The target is a DUF86 domain-containing protein from Blastochloris sulfoviridis: MSSSCRSTSPGWHASSNGTPSMPTDRPAVRFQDIIEAIDSIRAYVGDMEPADLVEHTLVLDGVAYCLLRISEAAMKLGPAADTLAPGQPWPQIRTVGNWLRHRYDGVDIEIVRRIVWHDLDGLRAACARALETLGEQG

Our starting binder is a nanobody, numbered sequentially along its chain: QVQLQESGGGLVQPGGSLRLSCAASGSTIKNDVVGWYRQPPGKQREWVATISKKGGTSYADSVKGRFAISRDNAKNTVYLQMNDLKPEDTAVYYCNAISLDSESWGQGTQVTVSS

Predicted starting complex, target first:
Amino acid sequence: MSSSCRSTSPGWHASSNGTPSMPTDRPAVRFQDIIEAIDSIRAYVGDMEPADLVEHTLVLDGVAYCLLRISEAAMKLGPAADTLAPGQPWPQIRTVGNWLRHRYDGVDIEIVRRIVWHDLDGLRAACARALETLGEQG
Amino acid sequence: QVQLQESGGGLVQPGGSLRLSCAASGSTIKNDVVGWYRQPPGKQREWVATISKKGGTSYADSVKGRFAISRDNAKNTVYLQMNDLKPEDTAVYYCNAISLDSESWGQGTQVTVSS
């Protein structure tokens, strides 16, 4: 169940005042941005074991930038992500940057490992299917 | 750019039915994926259903088996048939239309389920 804007709070009312918040410009580009960022992460980690990630600061930094790119594209997609890829945890994807502030802590590194080795394939597939759906002829 | 207007909302008793319409103008809707959302009182907008350009459908768990989304491209309109309505279905219902290049939203239609 997607989160609801509770009673048009003052900071949120302009985007949820009976109209959608920030319509997505170029939805297909946003999904492609996510796919490209995932492919970069895959290239950066290569065949590295998950346990070794903490020892490779340059790879970690590259992964962090790509996760921020994914987060930003998800934010720009807004509700369109749920319309086109309903099964991905879009609220969590949008906030992934909060975890990256502590990427050198053991707790935060475990979150990054889970995303990289367990979550990206599903996300990439969902985005690819969304692009196929947008490209269908009706 | 397509412009959308929802209609068909109103007051209905629990167990009743309504059919919402999402009428498009300005361009054809046949090239868009269309979704329905709802915003219950005091809550955030939540996804309800999607119909693809080829007519494939998907639904939120809370409405499966009770709601049916359909499209009629000749009338440039998408419908949401809502059956077995419950008080928790009370909300403003919005449609959106998504293409490769853009997204459009309607202004919403109120559905109230109460005895």

Every structure and outcome here is computed, with effects drawn from comparing predicted interfaces rather than from measurement.

We begin with I98Y in the binder's CDR3, where Ile98 rests against the target's Pro27, Ala80, Thr83 and Leu84. The predicted outcome is a loss of affinity, so the starting design remains the current lead. The variant cannot be placed reliably on the target. Perhaps an aromatic ring is too bulky for this patch.

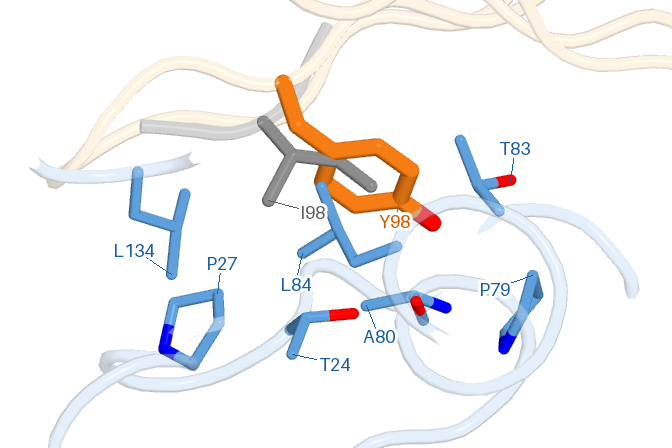
I98Y is shown with the old side chain gray, the new one orange, and target residues, including Pro27, Ala80 and Leu84, blue. Only one of the repeated predictions is pictured each time, with dashes for its possible hydrogen bonds; the text follows the consensus of the predictions, so the two can differ.

Trial 2 changes the same isoleucine with I98Q and adds E103G, also in CDR3, where Glu103 touches and hydrogen-bonds to target Thr24. For this binder, the pair is predicted to hinder binding. No dependable pose emerges, and we cannot divide the blame between the edits.

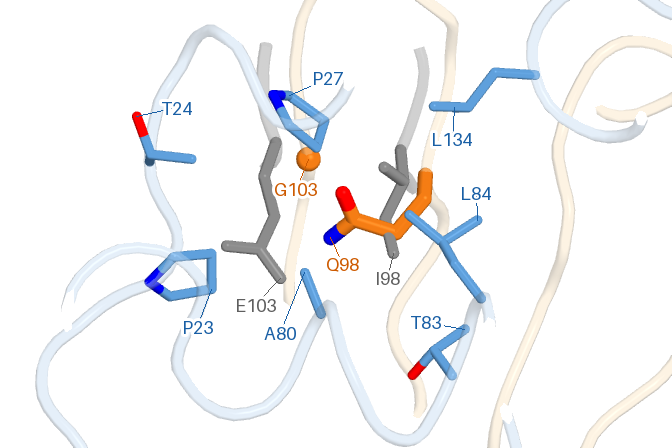
I98Q and E103G appear with target Thr24, Pro27, Ala80 and Leu84.

Trial 3 pairs I98Q with N96Y, at a CDR3 asparagine that only grazes target Thr83. This variant is modelled as a worse binder than the current lead. Its placement is again uncertain, so contacts offer no explanation.

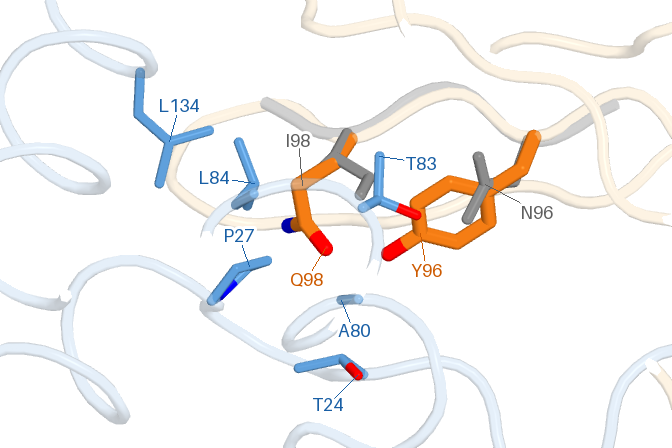
I98Q and N96Y are laid onto the earlier pose, near target Thr24, Pro27 and Thr83.

Trial 4 combines N96Y and E103G, replacing the asparagine beside target Thr83 and the glutamate bonded to target Thr24. Together they greatly strengthen predicted binding, and both are carried forward. Tyr96 lies against target Pro79, which binder Tyr37 stops packing against, while Gly103 makes no lasting contact. Aromatic rings pack well on proline, which may explain the gain, though neither edit is tested alone.

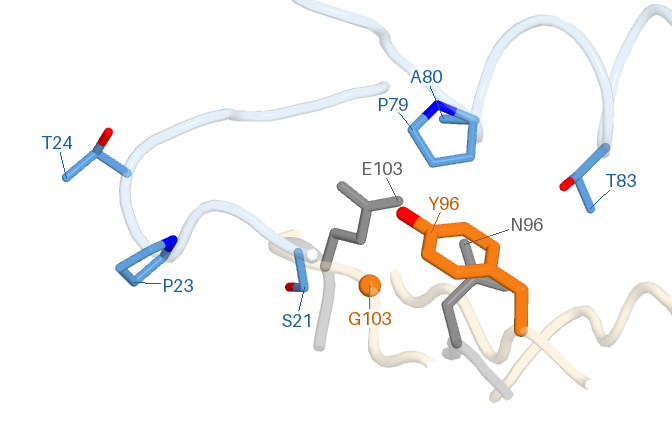
N96Y and E103G appear with target Pro23, Thr24, Pro79 and Thr83.

Trial 5 brings D32Y in CDR1 and D101E in CDR3. In the current lead, Asp32 has no steady partner on the target, and Asp101 just brushes target Asp25, Arg26 and Pro27. The short version is better expected binding, so both edits stay. Glu101 forms a salt bridge and a backbone-to-backbone hydrogen bond with target Arg26, while Tyr32 remains unengaged. Glutamate's longer reach is a plausible cause, but the tyrosine could contribute indirectly.

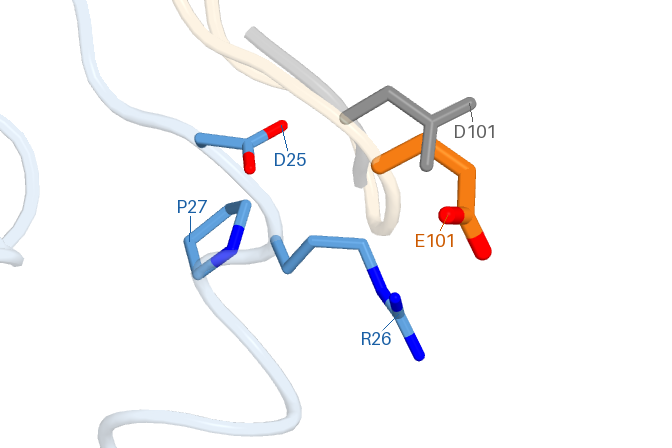
D101E is shown beside target Asp25, Arg26 and Pro27.

Trial 6 is G103R, at a glycine whose backbone now hydrogen-bonds to that of target Thr24. The predicted outcome is essentially unchanged affinity, and we keep glycine. Arg103 makes a salt bridge with target Asp25, leans on Pro27 and bonds to the backbone of Lys76 and Leu77. Those contacts may merely repay the cost of immobilizing a long, charged side chain and losing the earlier bond.

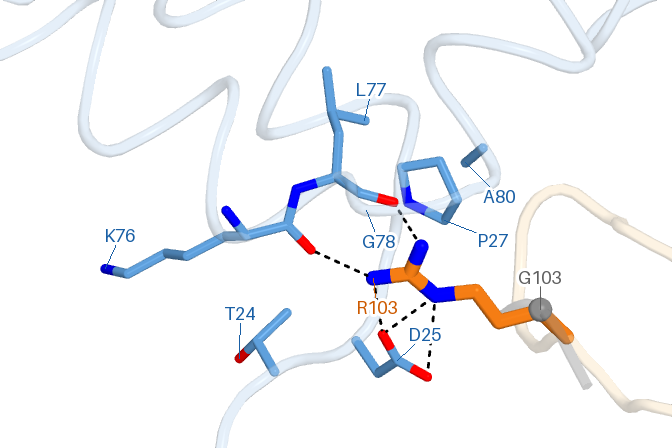
G103R appears with target Thr24, Asp25, Pro27, Lys76 and Leu77.

Trial 7 is I98Q alone, with Ile98 currently against target Pro27, Ala80 and Leu84. For this binder, the edit is predicted to help binding a great deal, and it joins the current lead. Gln98 still meets target Pro27 and Ala80 and adds a hydrogen bond to the Thr24 backbone, while binder Tyr96 and Trp105 gain packing on target Pro23. Recall that this edit was in two losing pairs. Its value evidently depends on its surroundings, perhaps because the amide reaches the target's loop only with both Tyr96 and Gly103 present, although the edits from trial 5 may matter too.

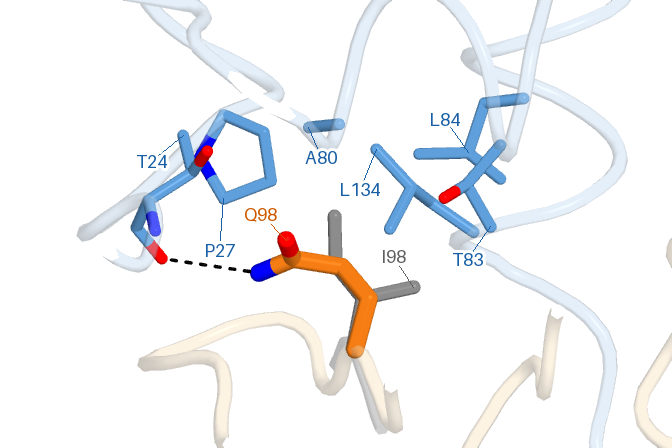
I98Q is shown among target Thr24, Pro27, Ala80 and Leu84.

Trial 8 makes Y96N and L100A in CDR3. Tyr96 contacts target Pro23 and Pro79 and bonds to the Thr24 backbone, while Leu100 sits against target Leu134. The variant is modelled as a much worse binder than the current lead. Asn96 bonds to target Thr83 instead, Ala100 hardly reaches the target, and binder Gln98 loses its hold on target Thr24 and Pro27. Shrinking both side chains probably removes packing and unsettles the residue between them.

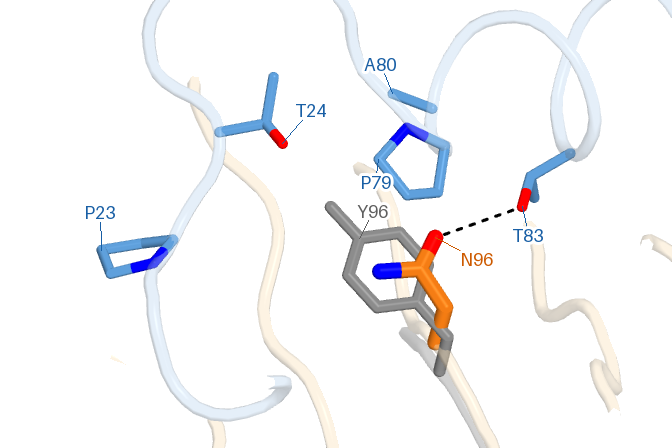
Y96N appears with target Pro23, Thr24, Pro79 and Thr83.

Trial 9, Q98H, replaces the glutamine that bonds to target Thr24 and touches Pro27 and Ala80. The edit sharply weakens predicted binding. His98 settles against target Pro79, Ala80 and Thr83, hydrogen-bonding to that threonine, and binder Trp105 loses its packing on target Pro23. A rigid ring apparently cannot reproduce glutamine's link to the loop.

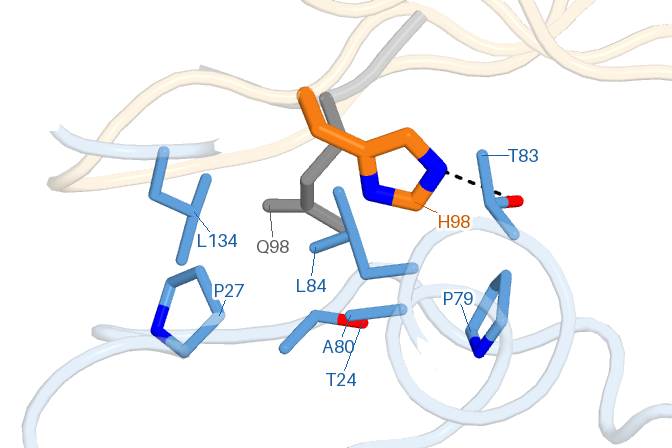
Q98H is shown with target Thr24, Pro27, Pro79, Ala80 and Thr83.

Trial 10 joins S58I, at a CDR2 serine that skims target Pro86, with Y96H, at the tyrosine spanning target Pro23, Thr24 and Pro79. In short, we expect far worse binding. Ile58 packs against target Pro86, and His96 keeps target Pro79 and bonds to Thr83, but the pose shifts. Binder Gln98 and Glu101 lose their bonds to target Thr24 and Arg26. The resemblance to trial 8 suggests that Tyr96 holds CDR3 in position, though neither trial isolates it.

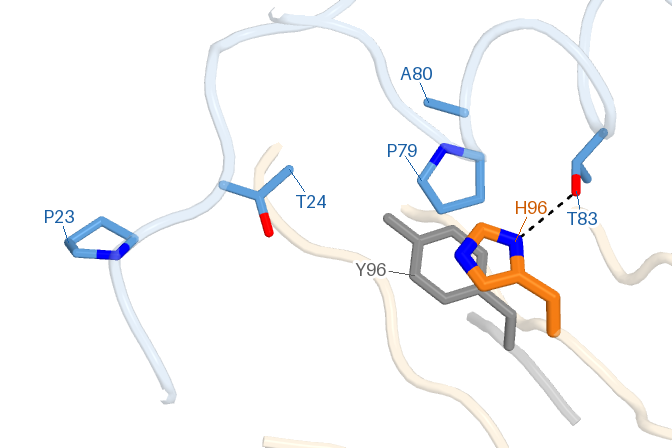
Y96H appears beside target Pro23, Thr24, Pro79 and Thr83.

Trial 11 makes S52R and G103N. Ser52, in CDR2, hydrogen-bonds to target Glu136, and Gly103 to the backbone of target Thr24. The predicted outcome is lower affinity. Arg52 gains a salt bridge to target Glu136 and contacts with Thr133, and Asn103 still bonds to target Thr24. However, the backbones of binder Lys53 and Lys54 release Glu136, and binder Tyr96 releases Thr24. The new contacts seem worth less than those displaced.

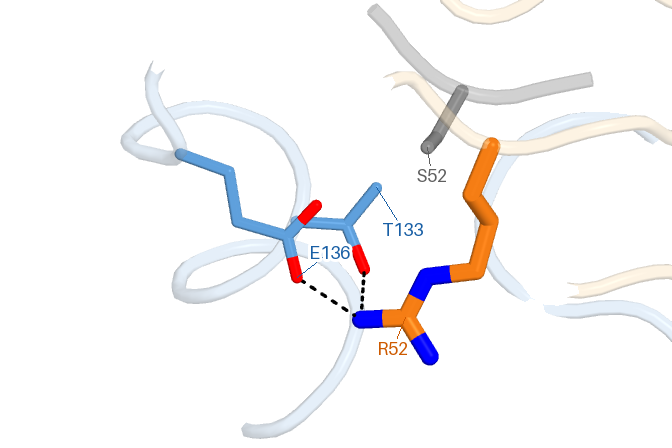
S52R is shown with target Thr133 and Glu136.

Trial 12 is K53S in CDR2. Lys53 lies along target Glu136, bonds to it through its own backbone, and also bonds to the target's backbone at Leu134 and Glu136. Here the edit is predicted to hinder binding. Ser53 makes only glancing contact, and binder Lys54 loses its bond to Glu136, although CDR3 gains bonds to target Gln137. Serine is probably too short to secure the target's tail in the same way.

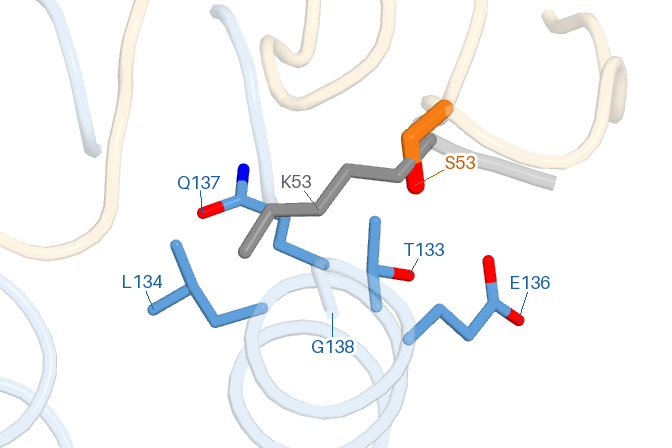
K53S appears with target Leu134, Glu136 and Gln137.

Trial 13 combines G103R and S104P in CDR3. Gly103 has its backbone bond to target Thr24, and Ser104 lightly touches target Pro23. The variant is computed to be a far worse binder than the current lead, and it has no trustworthy pose. Arginine was tolerated earlier, so suspicion falls on proline's backbone constraint, but that tolerance was seen before binder Gln98 arrived.

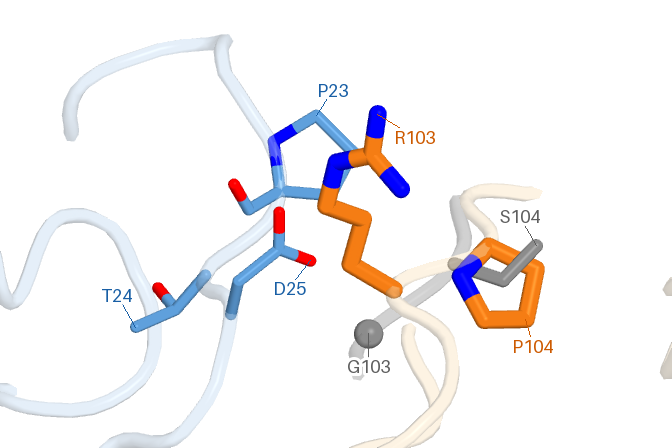
G103R and S104P are laid onto the earlier pose, beside target Pro23, Thr24 and Asp25.

Trial 14 replaces two glycines, with G35H in CDR1, where Gly35 scarcely meets target Thr83, and G103V, at the backbone link to target Thr24. The pair greatly weakens predicted binding. Without a reliable pose, we can only guess that the added bulk crowds the interface or strains the binder.

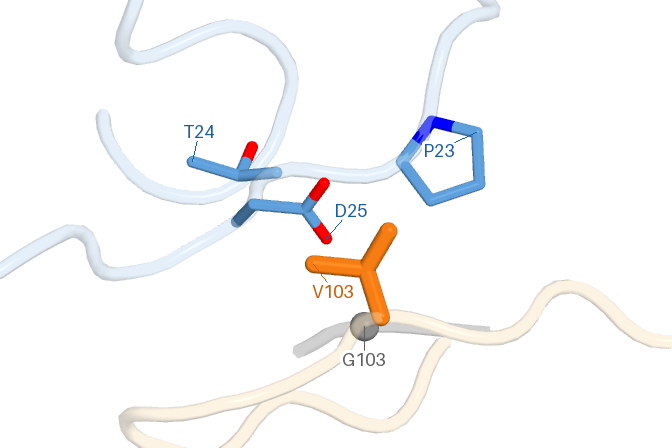
G103V is laid onto the earlier pose, near target Pro23, Thr24 and Asp25.

Trial 15 makes T50A and S52A in CDR2. Thr50 touches target Thr83 and bonds to its backbone, while Ser52 bonds to target Glu136. The short version is worse expected binding. Ala50 keeps the packing, but both hydrogen bonds go, as do the backbone bonds from binder Lys53 and Lys54 to Glu136. One or both hydroxyls probably help align CDR2.

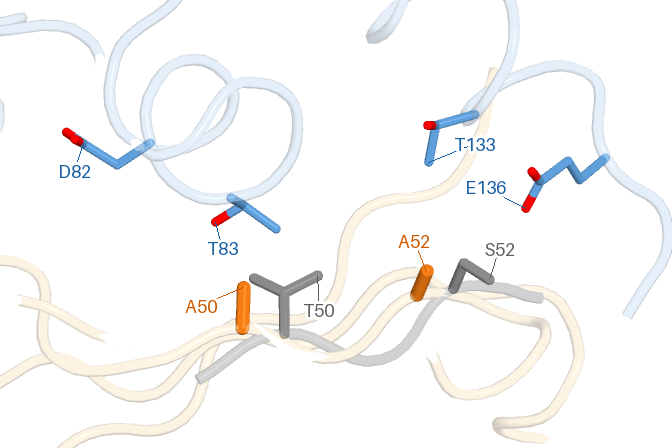
T50A and S52A appear with target Asp82, Thr83, Thr133 and Glu136.

Trial 16 brings S99D and L100V in CDR3. Ser99 grazes target Pro27 and Leu134, and Leu100 rests on that same leucine. The predicted outcome is about the same affinity, so the current lead stands. Asp99 remains peripheral and Val100 still meets target Leu134, suggesting that a smaller branched hydrophobic residue can serve here.

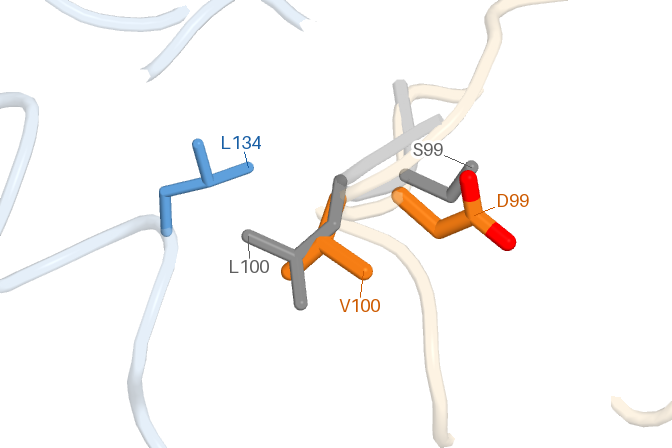
S99D and L100V are shown beside target Leu134.

Trial 17 is T50Y, at the threonine that packs against and bonds to target Thr83. For this binder, the edit is predicted to hinder binding severely. Tyr50 lies on target Pro86 instead, binder Trp47 loses its packing on target Asp82, and binder Lys53 loses a backbone bond to target Glu136. The ring is probably too large to sit where threonine does.

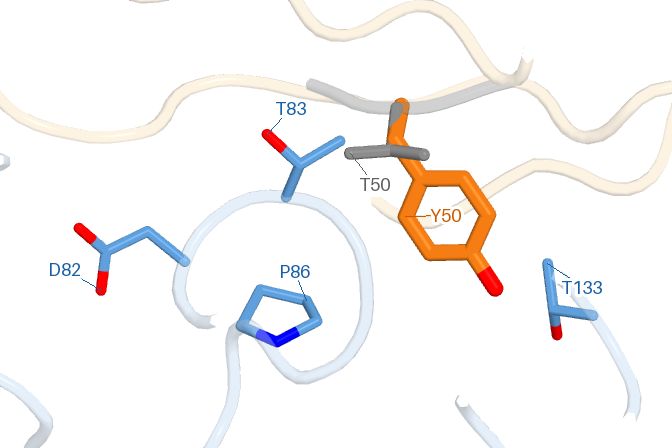
T50Y appears among target Asp82, Thr83, Pro86 and Thr133.

Trial 18 pairs K54Q with S99T. Lys54, in CDR2, touches target Glu136 and bonds to it through its own backbone, while Ser99 skims target Pro27 and Leu134. The variant is modelled as a worse binder than the current lead. Gln54 bonds to the backbone of target Gln137, and binder Ser52 and Lys53 lose contacts with Glu136. Thr99 stays marginal, so the rearrangement around CDR2 is the likelier cause.

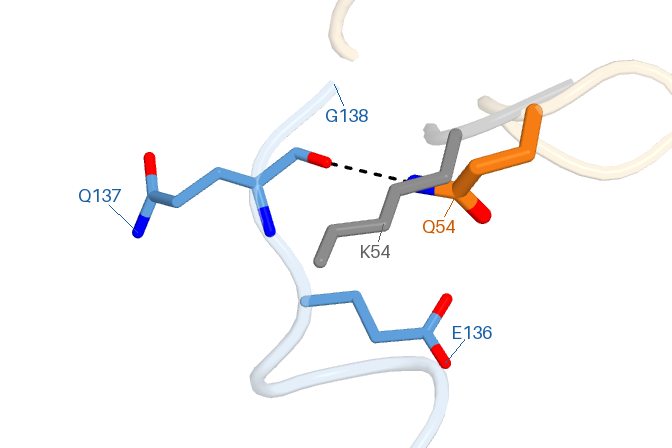
K54Q is shown with target Glu136, Gln137 and Gly138.

The best design overall is therefore the one from trial 7, carrying D32Y, N96Y, I98Q, D101E and E103G. It has a confidently modelled interface and is predicted to bind far better than the start.

Here is its sequence: QVQLQESGGGLVQPGGSLRLSCAASGSTIKNYVVGWYRQPPGKQREWVATISKKGGTSYADSVKGRFAISRDNAKNTVYLQMNDLKPEDTAVYYCYAQSLESGSWGQGTQVTVSS

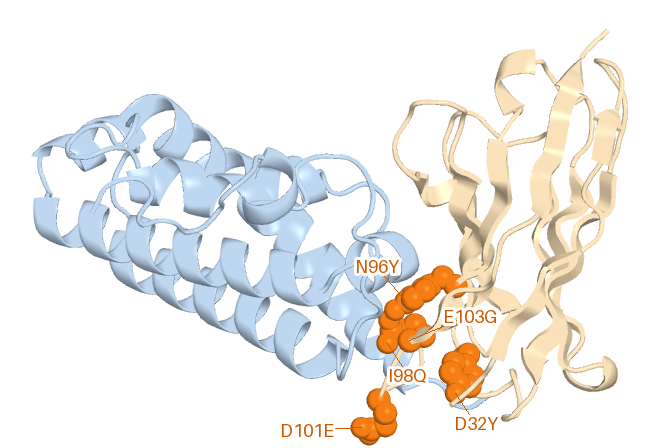
The whole final complex shows the target in pale blue and the binder in pale orange, with side chains that differ from the start as orange spheres.

So what does this target want? The predictions favor a CDR3 that bridges the target's Pro23–Arg26 loop and the helix at Pro79. That means tyrosine at binder position 96, touching both prolines, and glutamine at 98, bonding to the target's Thr24 backbone, a choice that pays only once the other edits are present. They also favor a branched hydrophobic residue at 100 against target Leu134, glutamate at 101 beside target Arg26, and glycine at 103, although arginine is tolerated there in one setting.

In CDR2, they favor small hydroxyl side chains at 50 and 52, facing target Thr83 and Glu136, and lysines at 53 and 54 along Glu136. The binder's Val33 and aromatic framework residues Tyr37, Trp47 and Trng-rich supporting surface, including Trp105, supply further packing, though these positions are untested.

The things to avoid are rings at binder positions 50 and 98, a short side chain at 53, and probably smaller residues at 96, proline at 104 or bulk at 35. Above all, the predictions favor preserving the backbone hydrogen bonds around target Thr24 and Glu136 over adding new contacts that displace them.